Designing a minibinder against a bacterial acyl-CoA thioesterase

The target is a bacterial acyl-CoA thioesterase, a type of enzyme that hydrolyses the thioester bond of acyl-CoA. The site is an exposed β-strand edge and a neighbouring patch rich in tyrosines.

Target sequence: MDKQGCYRHLIRVPYAHVDQMKFVYYANYLVYFEMARTGMLRDSGTPYSVLEERGVLLPVMAAHCEYRQPAHYEDLLAVDVDFPPFKGVRFRLNYKVWRVESGTDPQPADEDLLVEGYTEHVCMSPGGKVLRPDPAFVQLVRH

Starting 66-residue binder: METTVRRFTYRGALVEVRIERRDGTYRVEVRKRYRGVVITMVERLPRATRAEAEAAARTLVEHIFR

The binder's fourth strand pairs with the target strand running from M61 to Y67, while its helix and tail lie against target Y25 and Y26. All structures and effects here come from comparing computer predictions, and none is measured. Each variant is made from, and compared with, the best design so far, called the parent sequence.

The first variant is V42Y+L60M. Binder V42 makes backbone hydrogen bonds to target C65 and Y67 and touches E66, while helix residue L60 rests on target Y26 and Y67. Predicted binding is much weaker, and the model cannot place the binder reliably. Tyrosine may crowd the paired strands, or methionine may fit the aromatic patch less well.

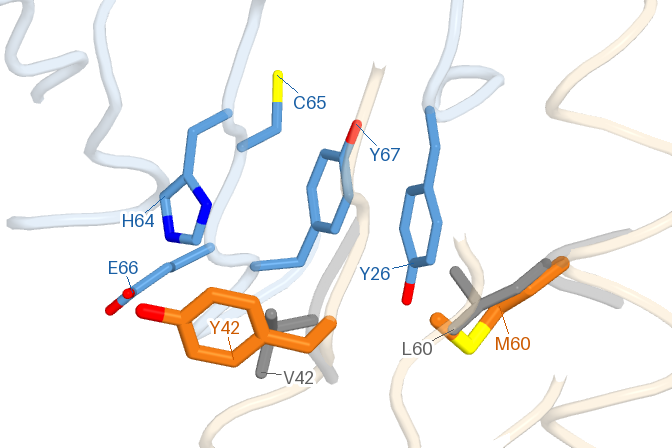
V42Y+L60M laid onto the parent pose near target Y26 and H64 to Y67, with old side chains gray, new ones orange and target residues blue. These views use one predicted model apiece and draw its polar contacts as dashes; the description keeps to bonds found in a majority of the models.

V37A+L60S changes the same leucine, along with a strand valine that only grazes target V60 and M61. This variant ranks lower, with no dependable binding geometry. A small, polar serine would probably leave the two tyrosines poorly covered.

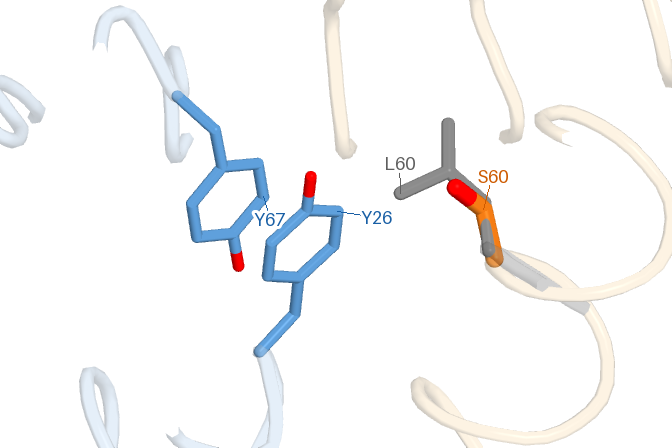
L60S laid onto the parent pose beside target Y26 and Y67.

In E43L+R66V, the binder gives up a glutamate that hydrogen bonds to target Y26 and a tail arginine that lies on Y25. The pair is predicted to be neutral, and the parent stays. The binder docks differently, however: L43 meets target C65 and Y67, while V66 touches E34 and Y48 and forms a backbone hydrogen bond to R37. These contacts may compensate for the original ones.

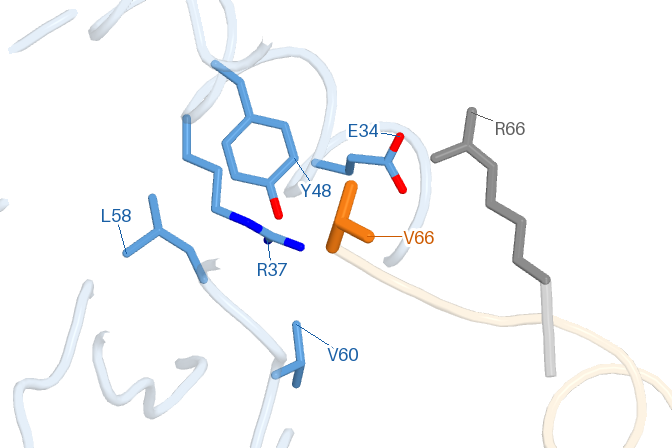
R66V with target E34, R37, Y48, L58 and V60, the old binder laid onto the new pose.

V38F+L45G alters both ends of the binding strand. V38 pairs through its backbone with target A63, and L45 brushes target Y67 and R68. The result is expected to be a much weaker binder, and its placement is uncertain. Glycine favors strands poorly and could loosen this one, though the bulky phenylalanine may also contribute.

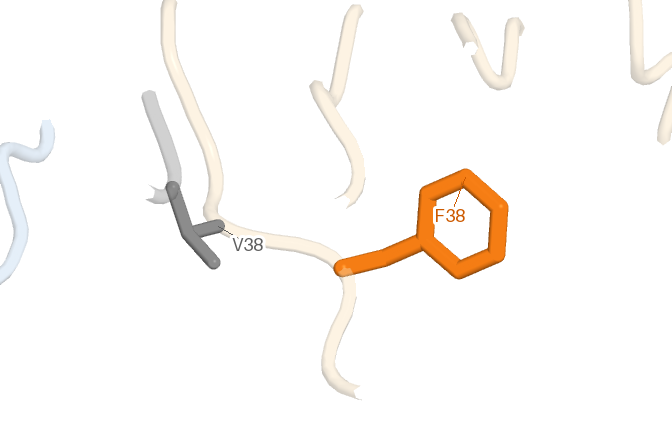
V38F laid onto the parent pose, with no target residue close enough to draw.

I39A+L45N replaces that leucine again, plus the strand isoleucine that contacts target L30. The modelled interaction gets much weaker, with no convincing complex. Both replacements reduce hydrophobic surface and strand propensity, so the binder's own sheet may suffer.

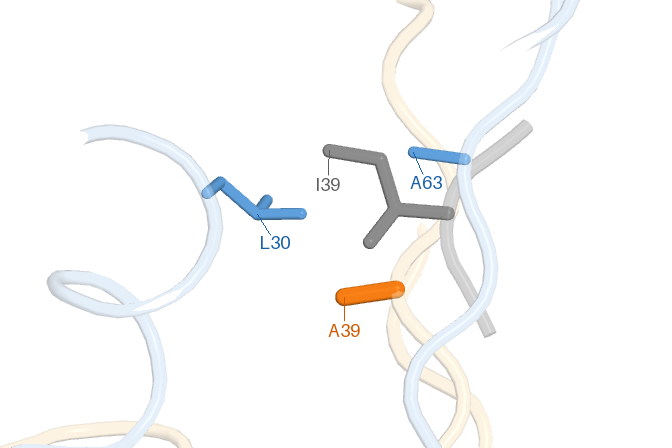
I39A with target L30 and A63.

Next is V42R+R66M, affecting the valine beside target E66 and the arginine on Y25. It ranks far lower, and the binding mode is unresolved. Arginine might seem a natural partner for E66, but binder R44 already forms that salt bridge, and valine's β-branched shape may be more useful here.

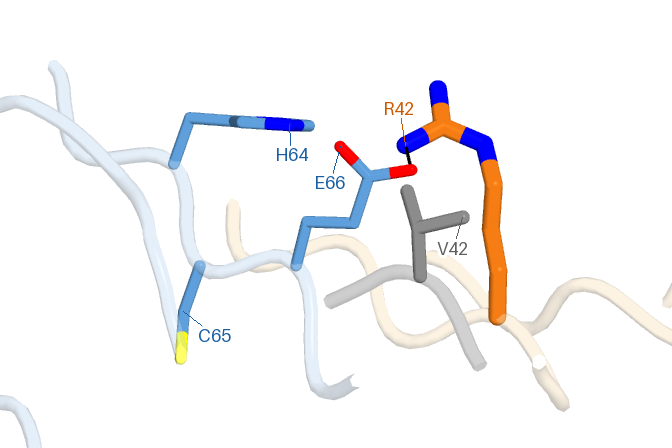
V42R with target H64, C65 and E66.

V37M+M41V changes the peripheral valine and a strand methionine that reaches target Y26, A27 and Y67. Predicted binding is weaker, without a trustworthy pose. Valine may be too short to fill the methionine's space.

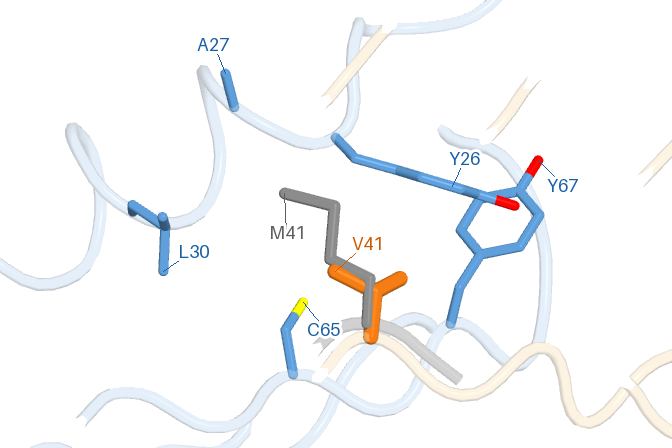
M41V with target Y26, A27, L30, C65 and Y67.

T40R+M41I pairs another replacement of that methionine with one at T40, which touches target H64 and makes backbone hydrogen bonds to A63 and C65. The combination is predicted to be deleterious, and again the binder finds no clear position. Position 41 may need a flexible, unbranched side chain, but the arginine could equally be responsible.

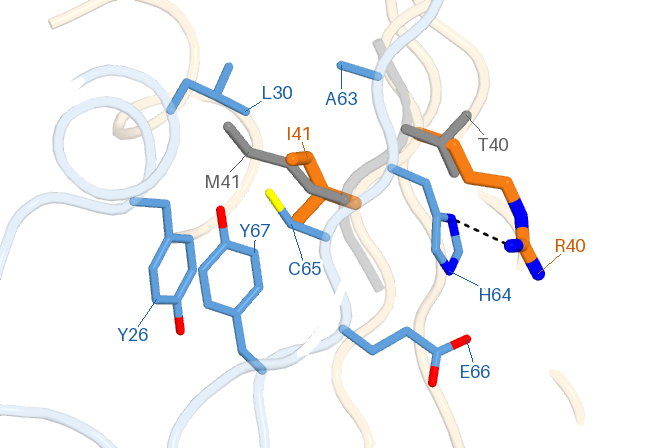
T40R+M41I with target Y26, L30 and A63 to Y67.

E43K+R66L returns to the glutamate bonded to target Y26 and the arginine on Y25. Predicted binding is much stronger, and this becomes the parent sequence. K43 keeps a hydrogen bond to Y26, while L66 only skims Y25 and A27. Binder T59 now touches Y26, although the contacts of I39 with target L30 and M41 with A27 disappear. Lysine's long chain and polar tip plausibly suit the tyrosine, but the contacts alone do not explain so large a gain.

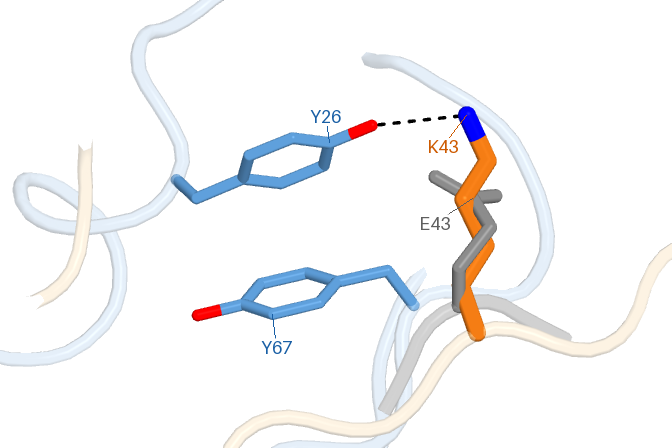
E43K with target Y26 and Y67.

V42D+K43F replaces the valine paired with target C65 and Y67 and the lysine bonded to Y26. The modelled interaction gets much weaker. In a different pose, D42 pairs with target A63 and C65 and hydrogen bonds to H64, while F43 lies against L30, C65 and Y67. Aspartate's poor strand propensity and the missing bond to Y26 may both let the strand slip.

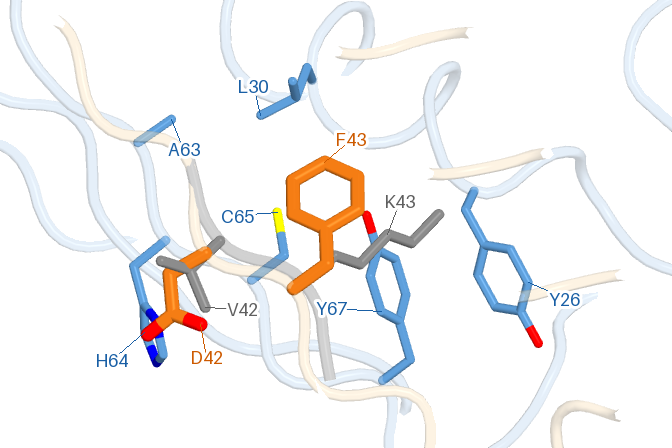
V42D+K43F with target Y26, L30, A63 to C65 and Y67, the old binder laid onto the new pose.

H63E+L66R restores the tail arginine in place of the lightly engaged leucine. It also replaces a helix histidine that contacts target Y25 and Y26 and hydrogen bonds to the Y26 backbone. This variant is expected to be a stronger binder and becomes the parent. E63 keeps those contacts and also bonds to the A27 backbone, while R66 settles against Y25 and A27. A carboxylate is well suited to accepting hydrogen bonds from backbone amides at the start of a target helix, though the credit may be shared with the arginine.

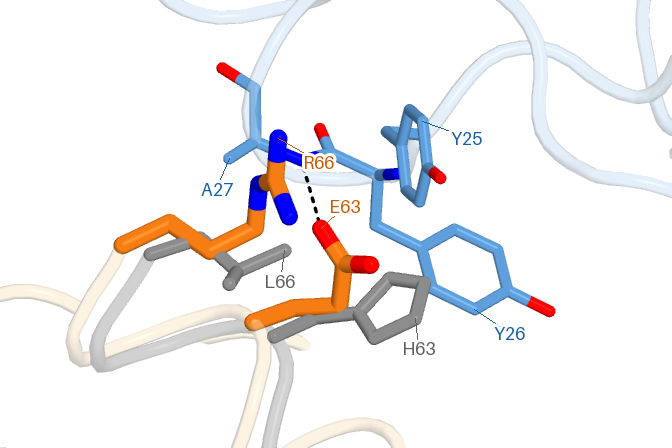
H63E+L66R with target Y25, Y26 and A27.

I39T+E63S changes that glutamate and the strand isoleucine, which now rests on target A63. It ranks lower. T39 hardly reaches A63, S63 retains only contact with Y26, and binder R66 loses A27. Serine is probably too short to make the glutamate's backbone bonds.

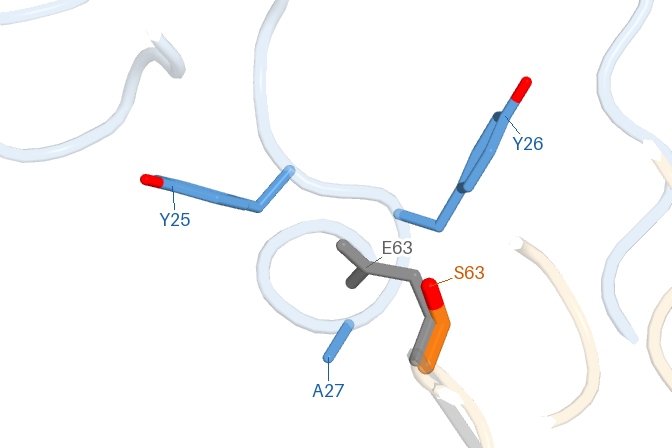
E63S with target Y25, Y26 and A27.

T40W+K43L replaces the threonine beside target H64 and the lysine that both lies against and bonds to Y26. These replacements are predicted to be strongly deleterious. W40 preserves the strand pairing and H64 contact, and L43 touches Y26 and Y67 but loses the hydrogen bond. Binder M41 regains target A27, L60 loses Y67, and R44 makes a backbone bond to Y67 while approaching the like charge of target R68. The lost polar bond and that repulsion may contribute, as may tryptophan's bulk.

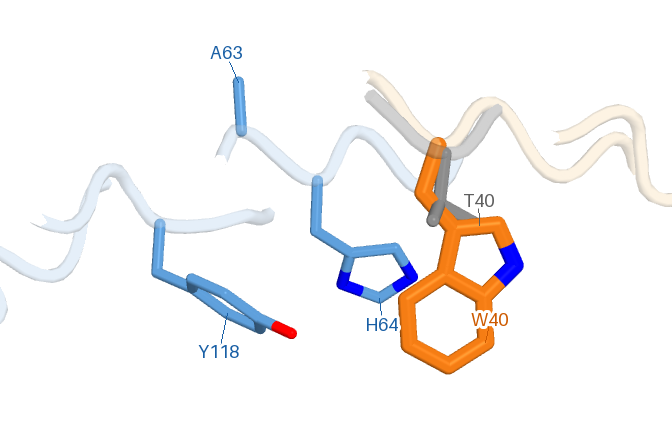
T40W with target A63, H64 and Y118.

T40Y+M41D changes the same threonine and the methionine, now resting on target Y67. Predicted binding is much weaker, and no reliable arrangement emerges. Aspartate would put a charge into a hydrophobic spot, a likely cost whatever the tyrosine does.

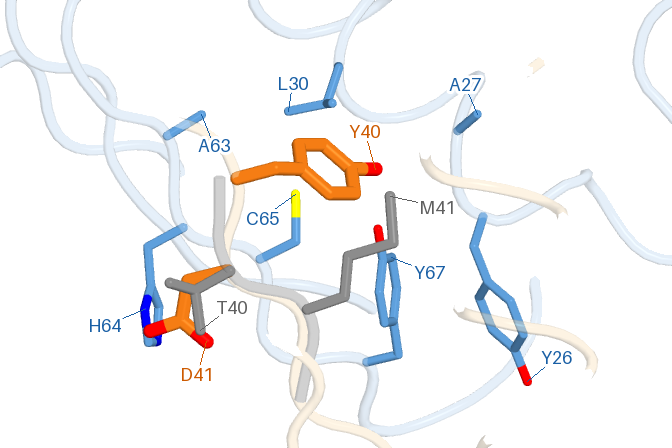
T40Y+M41D laid onto the parent pose near target Y26, A27, L30, A63 to C65 and Y67.

V37W+K43V enlarges the valine at the fringe of target V60 and M61 and shortens the lysine on Y26. The design ranks far lower. W37 reaches target M61, M124 and V130, and V43 meets C65 and Y67. The strand slides, so binder T40 pairs with M61 and V42 with A63, while V38 loses its pairing. The new hydrophobic contacts apparently cannot make up for the original alignment and the bond to Y26.

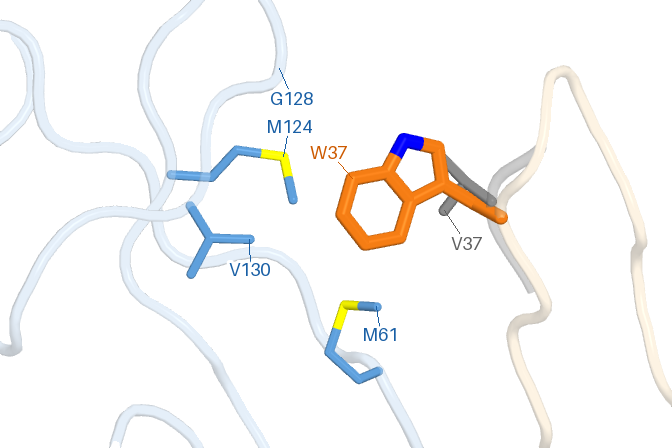
V37W with target M61, M124, G128 and V130, the old binder laid onto the new pose.

L60I+E63D makes conservative changes to the leucine on target Y26 and Y67 and the glutamate bonded to the Y26 and A27 backbone. The modelled interaction gets weaker. I60 no longer contacts Y67, and D63 keeps the bond to Y26 but misses A27. Exact shape and reach seem to matter at these helix positions.

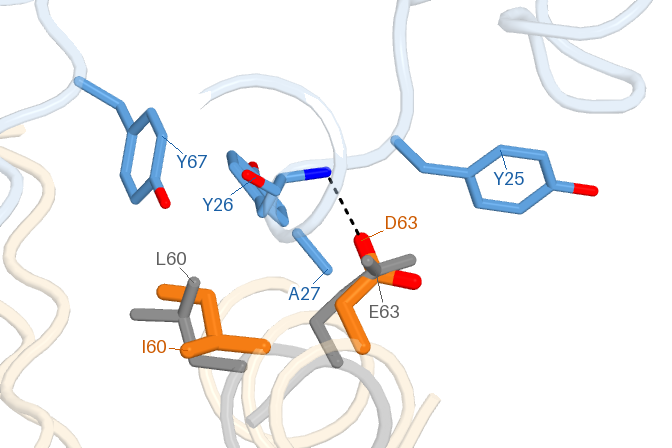
L60I+E63D with target Y25, Y26, A27 and Y67.

The best design overall carries E43K+H63E, with R66 back as it began. It is expected to be a much stronger binder than the starting design, and its interface is modelled with confidence.

Final sequence: METTVRRFTYRGALVEVRIERRDGTYRVEVRKRYRGVVITMVKRLPRATRAEAEAAARTLVEEIFR

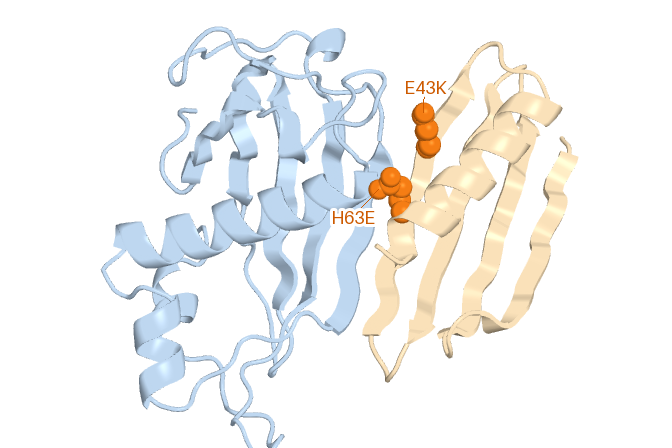
The final complex, with the target pale blue, the binder pale orange and side chains that differ from the start as orange spheres.

For this target, the predictions favor a strand held in register, with binder V38 paired to target M61 and A63, T40 to A63 and C65, and V42 to C65 and Y67. Compact β-branched residues suit those positions, supported by I39 on target A63, M41 on Y67 and a salt bridge from R44 to E66. Around target Y26, they favor lysine at binder 43 for a hydrogen bond, T59 and L60 for packing, glutamate at 63 to reach the Y26 and A27 backbone, and arginine at 66 against Y25 and A27.

They argue against bulky or charged residues at binder 40 and 42, branched or acidic ones at 41, and shorter ones at 63. Hydrophobic residues at 43 lose the bond to Y26, often accompany a changed pose, and are at best neutral. Since every variant combines two replacements, these preferences for individual positions remain inferences.